# Designing a minibinder against glycine cleavage system protein H

The most distinctive residue at this site is a lysine in a short loop between two strands, the one that carries the lipoyl cofactor in H proteins. The target is glycine cleavage system protein H from Hydrogenophilus, and the binder is a helical miniprotein of 93 residues.

Target sequence: MQTTNAIADDRIYLPTHQWLQPEGEGLWRMGITPFAAEQLGDVVFVELPDREVRVNEDETLFVVESVKTASDVPAPVDLEVLDVNRALHDHPEWLNEAPLHHWIVLFRAEKPIDPEKCLTAETYAQRIAAER

Starting binder: SLEKKLKKALKQQGKKQKLNPKELFKQFIRLMVFLVMKYDELKKKSEEDYKKYAEKDGLDYEYFKVVVELVLKLSKEEAEEEIKKYEEELAQQ

Modelled complex:
């Protein structure tokens, strides 16, 4: 079975359809999965948080707006936003074209992310295959 | 008229997705933004491409075509200005 081009095995995945790539020292890059991008439709805008703001677990971290809908993306843990991918203001369509290549938020986790939220690429792939 | 066609098409789209008037207007604005992003490519797109866009985004095909017509009657810059006006109108609601 091919590892789908939609799923990379160098990161973890959330049930809410984001990927997290560790940067060491409690730092994480977050983006949306190809499955999330597919469900959204054509992305037209990304509402990014301000840098240096603190966001509590489950509060809205960023919003992805598509023609079809707007999707609030929750923080996976209490975190501090360190940086945002500002290029997505000018190129929101990159989230449709190559979601695995375009991070959205860099954050510092204030505590370990709940292990039950952290899916391997294999587990995530099985989960989205069952949803299709 | 195009305005009349748009009013009819918006009504059909609102029924298709069960959107209230404010939600429908927000979706209309997002659709216009998308079409401006694709402005230089729209004239090259086939009917099949338009159908794929409409299907991907949950849009009634006739509604999609009417909004494409609306955008293409304007220059890209004029369409961007119209979007800004619609966003200001939404903010007053």
């Amino acid at each position: 079975m091919q590892t789908t081009n939609a799923i990379a095995d160098d990161r973890i995945y959330l049930p809410t359809h984001q990927w997290l790539q560790p940067e060491g020292e409690g730092l994480w890059r977050m983006g949306i999965t190809p499955f999330a991008a597919e469900q959204l439709g054509d992305v037209v805008f990304v509402e990014l948080p301000d840098r240096e703001v603190r966001v509590n677990e489950d509060e809205t971290l960023f919003v992805v707006e598509s023609v079809k809908t707007a999707s609030d993306v929750p923080a996976p843990v209490d975190l501090e936003v360190l940086d945002v991918n500002r290029a997505l203001h000018d190129h929101p369509e990159w989230l449709n074209e190559a979601p695995l290549h375009h991070w959205i938020v860099l954050f510092r986790a204030e505590k370990p992310i709940d292990p039950e939220k952290c899916l391997t690429a294999e587990t995530y792939a099985q989960r989205i295959a069952a949803e299709r | 008229s195009l305005e009349k066609k748009l009013k009819k098409a918006l009504k059909q789209q609102g029924k298709k997705q069960k959107l209230n008037p404010k939600e429908l207007f927000k979706q209309f604005i997002r659709l216009m933004v998308f079409l401006v992003m694709k402005y230089d490519e729209l004239k090259k797109k086939s009917e099949e491409d338009y159908k794929k866009y409409a299907e991907k985004d949950g849009l009634d095909y006739e509604y999609f075509k009417v909004v494409v017509e609306l955008v293409l009657k304007l220059s890209k810059e004029e369409a961007e200005e119209e979007i800004k006006k619609y966003e200001e109108e939404l903010a007053q609601q």

That lysine is the target's K68, and it shares its loop with the hydrophobic V67, between S66 and T69. Nearby, G41, the acidic D42 and V44 form a second stretch of target surface. The binder covers the site with helix 2, helix 3 and the loop that follows. All structures and binding effects here are model predictions, so experiments might show something different.

## 1. Y53I

The binder's Y53 sits in helix 3 and only grazes the target's D42. With isoleucine in its place, the variant ranks higher than the starting design and becomes the current lead.

I53 makes the same marginal contact, so the interface does not explain the gain. The smaller side chain may let helix 3 settle differently, but that is a guess.

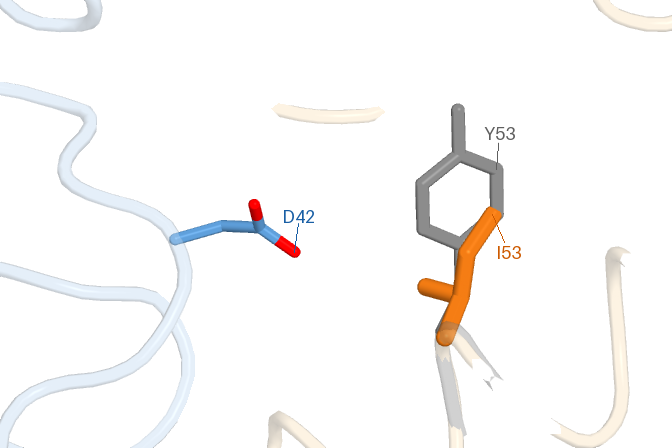
Y53I beside the target's D42, with the old side chain in gray, the new one in orange and the target in blue. Each close-up shows one of several predicted models, with close polar atoms joined by dashes; the text counts only contacts that most of the models share.

## 2. R30Q, F34W and K56I

In helix 2, R30 lies against the target's V44, S66 and T69 and hydrogen-bonds to the S66 backbone, while F34 covers D42, V44 and V67. In helix 3, K56 rests on the target's G41 and forms a salt bridge with D42. Mutating all three makes predicted affinity decrease sharply.

The binder can no longer be placed reliably. Glutamine has less reach than arginine, tryptophan needs more room than phenylalanine, and isoleucine cannot pair with an acid, so any of these could be responsible.

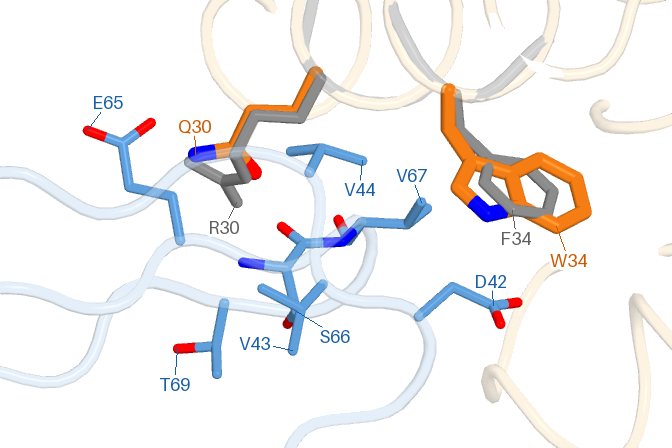
R30Q and F34W overlaid on the earlier design's pose, near target residues D42, V44, S66, V67 and T69.

## 3. K7E, V33K and G58E

K7, in helix 1, has no lasting contact with the target. V33, in helix 2, leans on the target's V44, and G58, in the loop after helix 3, just reaches its K68. This variant comes out ahead in the prediction, and all three mutations join Y53I in the current lead.

E58 now lies along K68 and forms a salt bridge with it, while K33 only brushes V44. The binder's R30 also gains contact with the target's V67, and M37 with its P92. The new charge pair is the most obvious explanation, though its effect is not separated from those of the other mutations.

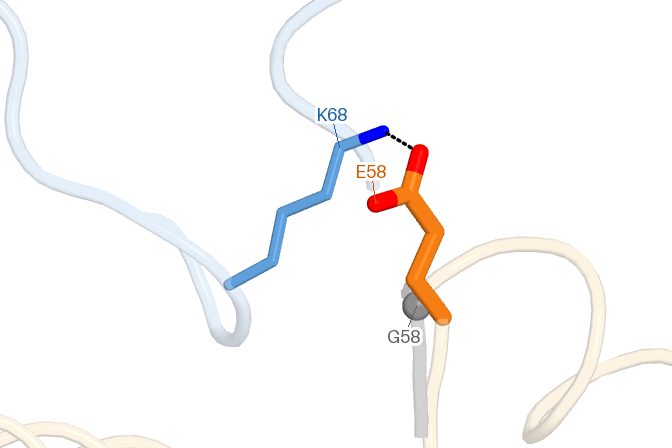
G58E shown with the target's K68.

## 4. K33Q, D57H and L59Y

K33 has only that light contact with the target's V44. D57, at the end of helix 3, touches the target's D42 and V67 and hydrogen-bonds to the D42 backbone, and L59, in the loop, also meets V67. The combination is computed to be strongly unfavorable.

No dependable binding geometry emerges. Two new rings beside the target's V67 could crowd it, but the blame cannot be assigned to one mutation.

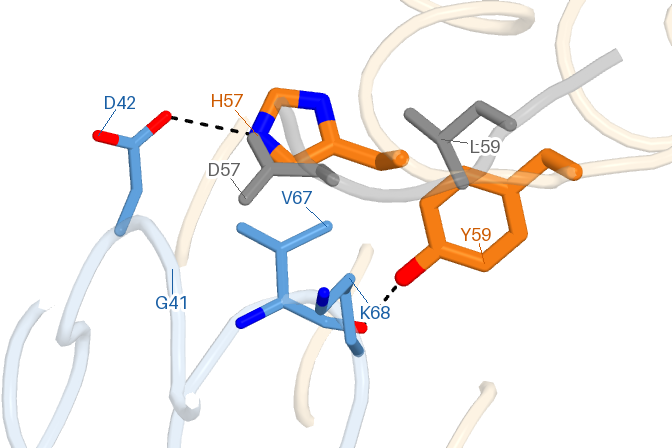
D57H and L59Y with target residues G41, D42, V67 and K68.

## 5. Q27M, F34R and E58Y

Q27, in helix 2, skims the target's V67 and K68. F34 spans the target's D42, V44 and V67, and E58 pairs with its K68. This variant is expected to be a much weaker binder than the current lead.

Its position on the target is uncertain. Arginine could in principle pair with D42, but it also puts a charge between two valines, and tyrosine gives up the salt bridge to K68. Both are plausible costs.

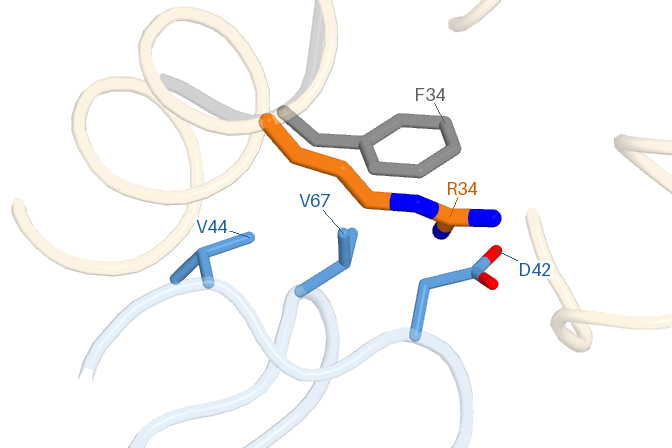
F34R superimposed on the earlier design's pose, with the target's D42, V44 and V67.

## 6. M37Q

M37, further along helix 2, touches the target's V44 and P92. Glutamine is similar in length but ends in a polar amide. The variant ranks lower than the current lead.

Q37 makes a hydrogen bond to the V44 backbone but loses methionine's packing. Valine and proline present a nonpolar surface, and the new bond probably does not make up for leaving it uncovered.

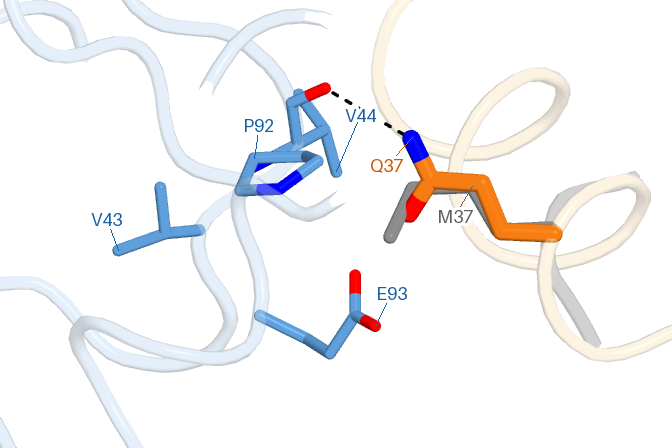
M37Q among target residues V43, V44, P92 and E93.

## 7. D57W

The binder's D57 bonds to the backbone of the target's D42 and touches V67, but it also brings two negative charges close together. Tryptophan removes that repulsion and offers a broad hydrophobic face. Predicted affinity decreases steeply.

There is no trustworthy complex to inspect. The backbone hydrogen bond may be worth more than the repulsion costs, and the large ring may not fit.

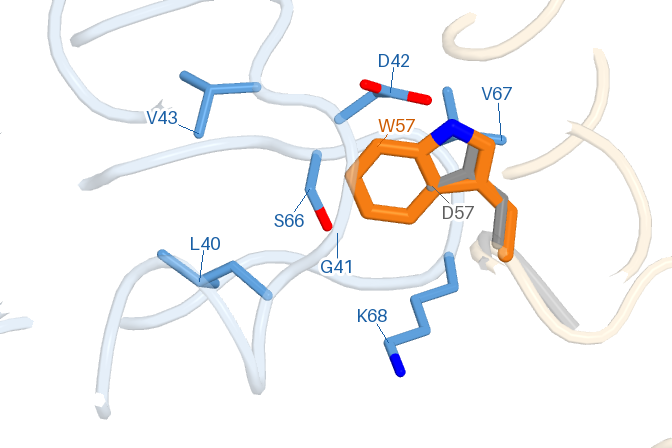
D57W laid onto the earlier design's pose, with target residues including G41, D42, V67 and K68.

## 8. R30F

In the current lead, R30 runs across the target's V44, S66, V67 and T69 and hydrogen-bonds to the backbones of S66 and V67. The phenylalanine variant comes out behind in the prediction.

F30 keeps V44 and picks up the target's E65, but loses the rest. Arginine probably suits this spot because it does two jobs: its long stem packs against the surface while its tip donates hydrogen bonds to backbone carbonyls. Phenylalanine can only do the first.

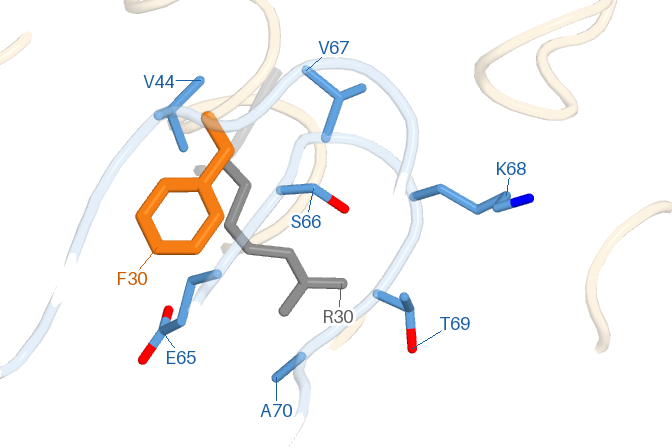
R30F with the target's V44 and the stretch from E65 to A70.

## 9. L59R

The binder's loop residue L59 sits against the target's V67, and the acidic D42 is not far away. Arginine here is computed to be highly unfavorable.

The variant has no well-defined placement. Since this is a single mutation, the loss belongs to position 59, most likely because a charged group is a poor substitute for leucine's hydrophobic cover over V67.

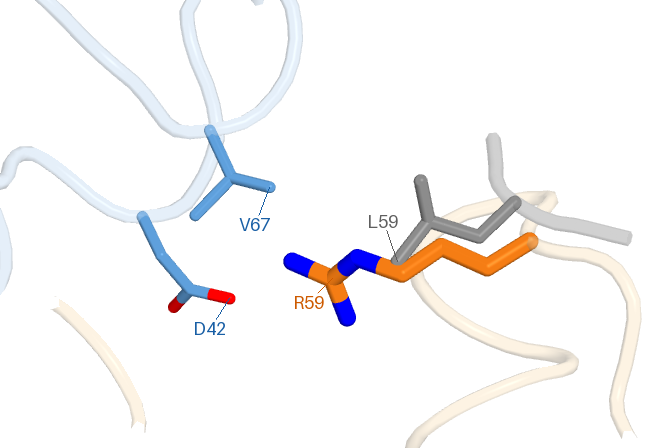
L59R next to the target's D42 and V67.

## 10. D57Q

Glutamine makes position 57 neutral while keeping it polar. The aspartate it replaces touches the target's V67 and D42 and bonds to the D42 backbone. The variant ranks far lower than the current lead.

Q57 still meets V67 and hydrogen-bonds to D42, though no longer to its backbone. The binder's K33 gains contact with V44 and a salt bridge to E65, but R30 and L31 come off the target's V67, and K56 leaves G41. This suggests that the short aspartate and its backbone bond help position the whole binder.

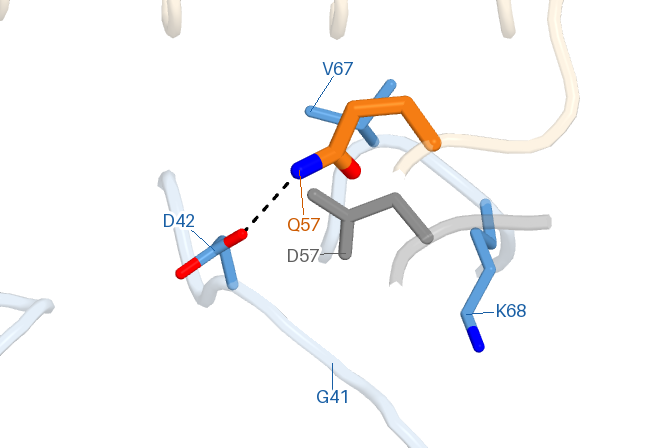
D57Q alongside target residues G41, D42, V67 and K68.

## 11. Q27E, R30L and K56R

Q27 lightly touches the target's V67 and K68, R30 holds the backbone of S66 and V67, and K56 pairs with D42. With all three mutated, the design is expected to be a far weaker binder.

The prediction does not settle on a bound arrangement. E27 and R56 both carry charges that complement their target neighbors, so suspicion falls on leucine, which cannot make the hydrogen bonds of R30. That fits R30F, although it does not clear the other two mutations.

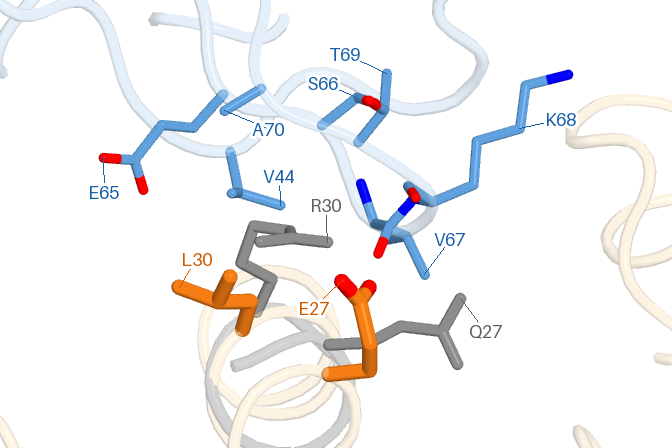
R30L and Q27E overlaid on the earlier design's pose, with the target's V44 and E65 through A70.

## 12. Q27M, R30L and F34K

These mutations run along one face of helix 2. Q27 is at the fringe of the target's K68 loop, R30 bonds to the S66 and V67 backbone, and F34 covers D42, V44 and V67. The variant comes out far behind in the prediction.

Its contacts cannot be read with confidence. A likely problem is that the chemistry is reversed, with a hydrophobic residue where the target offers backbone carbonyls and a charged one where it offers valines.

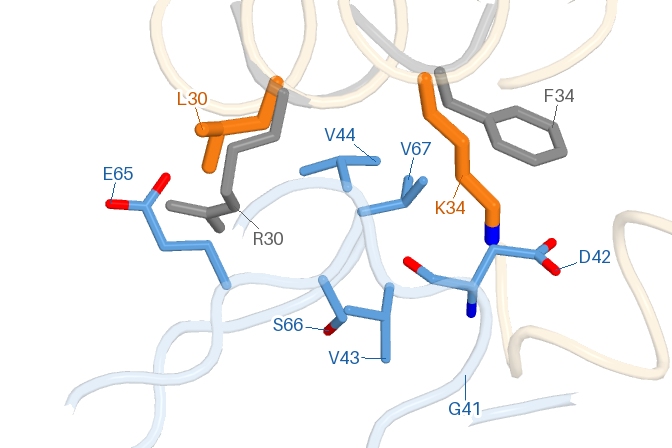
R30L and F34K placed on the earlier design's pose, near target residues including D42, V44, S66 and V67.

## 13. L31P

L31, within helix 2, rests against the target's V67. Proline at this position brings a large decrease in predicted affinity.

P31 still touches V67, but the neighboring R30 loses contact with the target's V44. Proline lacks the backbone NH that a helix needs, so it probably distorts the segment carrying R30 and F34.

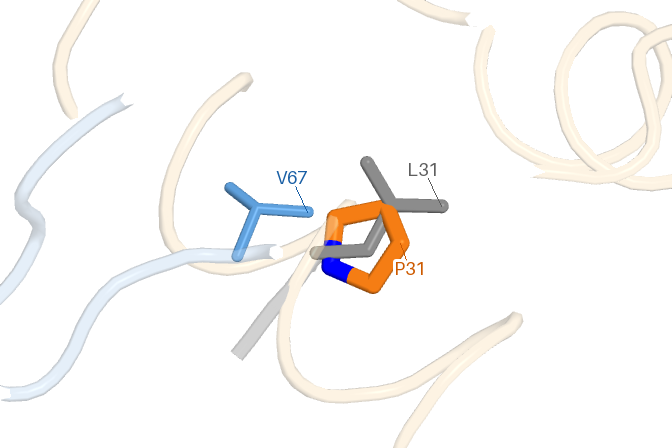
L31P beside the target's V67.

## 14. Q27S, K56E and V67A

Q27 grazes the target's V67 and K68, and K56 contacts G41 and forms the salt bridge to D42. The third mutation changes the binder's own V67, in helix 4, which makes no consistent target contact. Together they are computed to be very unfavorable.

S27 only brushes the target's V67, and E56 leaves G41 and D42 for a faint contact with K68. R30 gains the target's E65, but both R30 and L31 lose their hold on its V67. Repulsion between E56 and D42 could be pushing the binder out of position, although the other mutations may contribute.

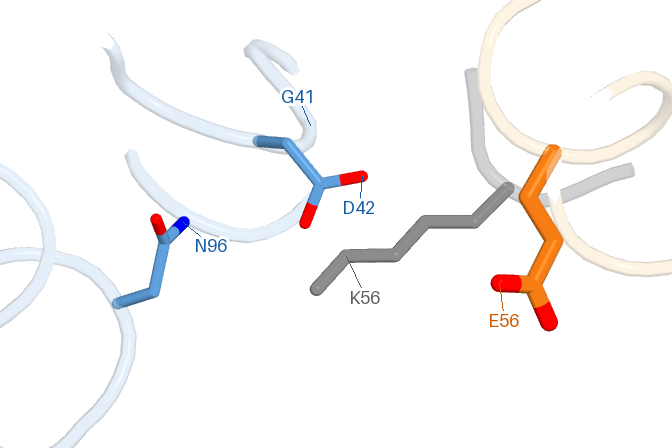
K56E with target residues G41, D42 and N96.

## 15. M37K, D57I and E58G

M37 covers the target's V44 and P92, D57 bonds to its D42 backbone, and E58 pairs with K68. This variant ranks much lower than the current lead.

K37 now hydrogen-bonds to the backbone of the target's H89, I57 keeps only V67, and G58 hardly reaches K68. Elsewhere on the binder, R30 trades V44 for E65, F34 loses D42 and K56 loses G41. The binder appears to shift when several anchors go at once.

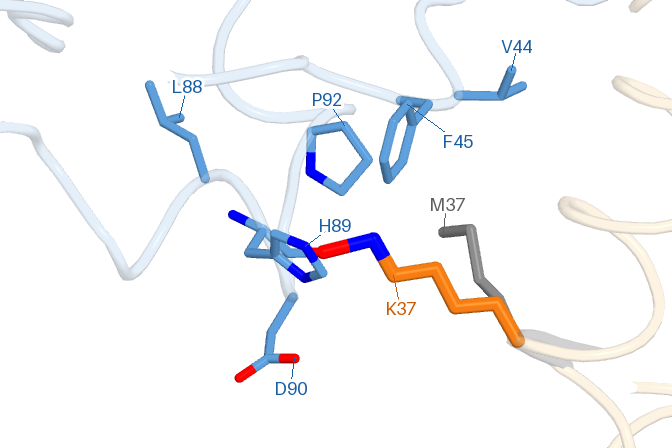
M37K, with the old binder laid onto the new pose, near target residues including V44, H89 and P92.

## 16. Q27K, Y39R and K56E

Q27 makes glancing contact with the target's V67 and K68, Y39 in helix 2 has no regular target partner, and K56 engages G41 and D42. The resulting design is expected to be a much weaker binder.

K27 gains a hydrogen bond to the K68 backbone, M37 reaches the target's E93, and R39 stays out of contact. However, E56 again leaves D42 and only skims K68, and R30 lets go of the target's V67. The resemblance to variant 14 points to the charge reversal at position 56, though neither variant isolates it.

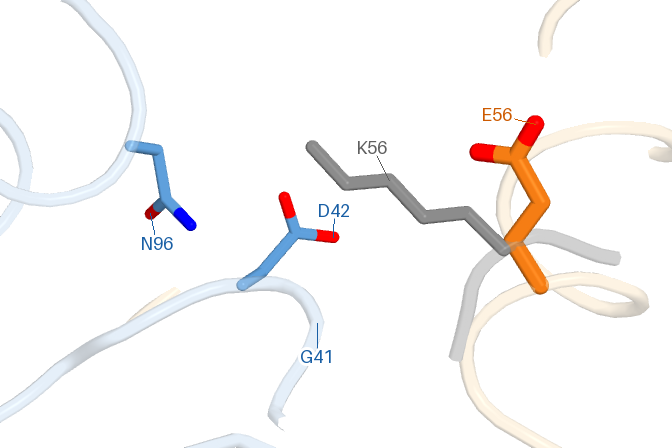
K56E shown near the target's G41, D42 and N96.

## 17. L31N

Asparagine is close to leucine in size but polar, and here it replaces the side chain that L31 presses against the target's V67. Predicted affinity decreases greatly.

N31 hydrogen-bonds to the V67 backbone, and Q27 to the K68 backbone. Meanwhile R30 gives up its packing and hydrogen bond at V67 and touches E65, and K56 loses G41. As with M37Q, new hydrogen bonds seem a poor trade for hydrophobic contact. Asparagine, like proline, also favors a helix less than leucine does.

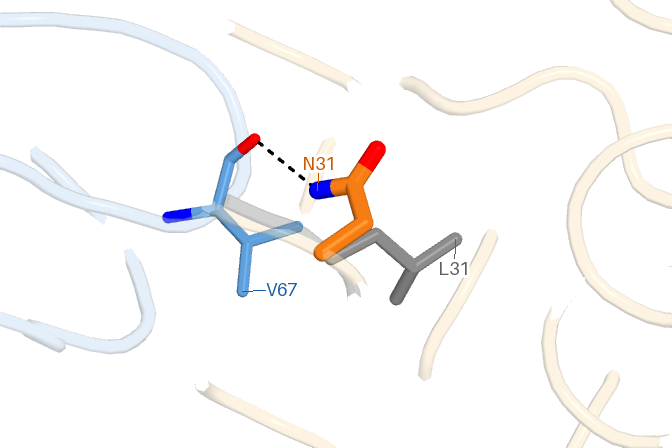
L31N beside the target's V67.

## What this target wants from a binder

The best design overall is variant 3, which carries K7E, V33K, Y53I and G58E. It ranks higher than the starting design, and its interface is predicted with confidence.

Final binder: SLEKKLEKALKQQGKKQKLNPKELFKQFIRLMKFLVMKYDELKKKSEEDYKKIAEKDELDYEYFKVVVELVLKLSKEEAEEEIKKYEEELAQQ

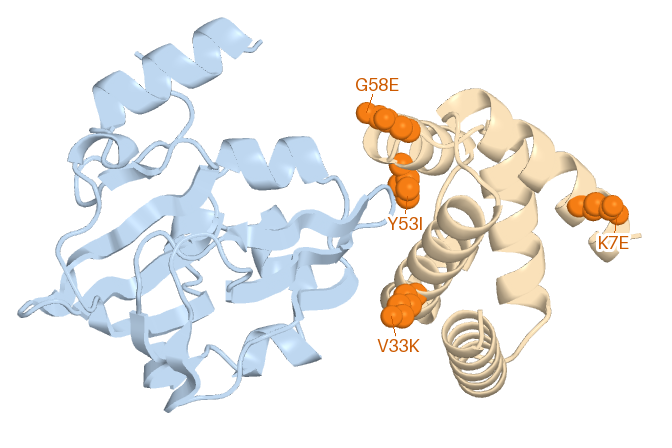
The whole final complex, with the target in pale blue, the binder in pale orange and the side chains that differ from the start as orange spheres.

The predictions favor hydrophobic cover over the target's two valines. The binder's L31 and L59 meet V67, M37 covers V44 and P92, and F34 spans both valines. Single mutations support the first three positions, while F34 is only changed in combinations.

Around that center, they favor specific polar partners: arginine at binder position 30 for the S66 and V67 backbone, and aspartate at 57 for the D42 backbone, despite the like charges. Lysine at 56 pairs with the target's D42 and glutamate at 58 with its K68, though the evidence for both comes from combined mutations. Isoleucine at 53 is preferred to tyrosine for reasons the contacts do not show.

By the same predictions, avoid polar or charged residues at the hydrophobic positions, proline within helix 2, an acid at 56, and replacing R30 or D57. Be wary of any new hydrogen bond or salt bridge that comes at the expense of the hold on the target's V44 and V67.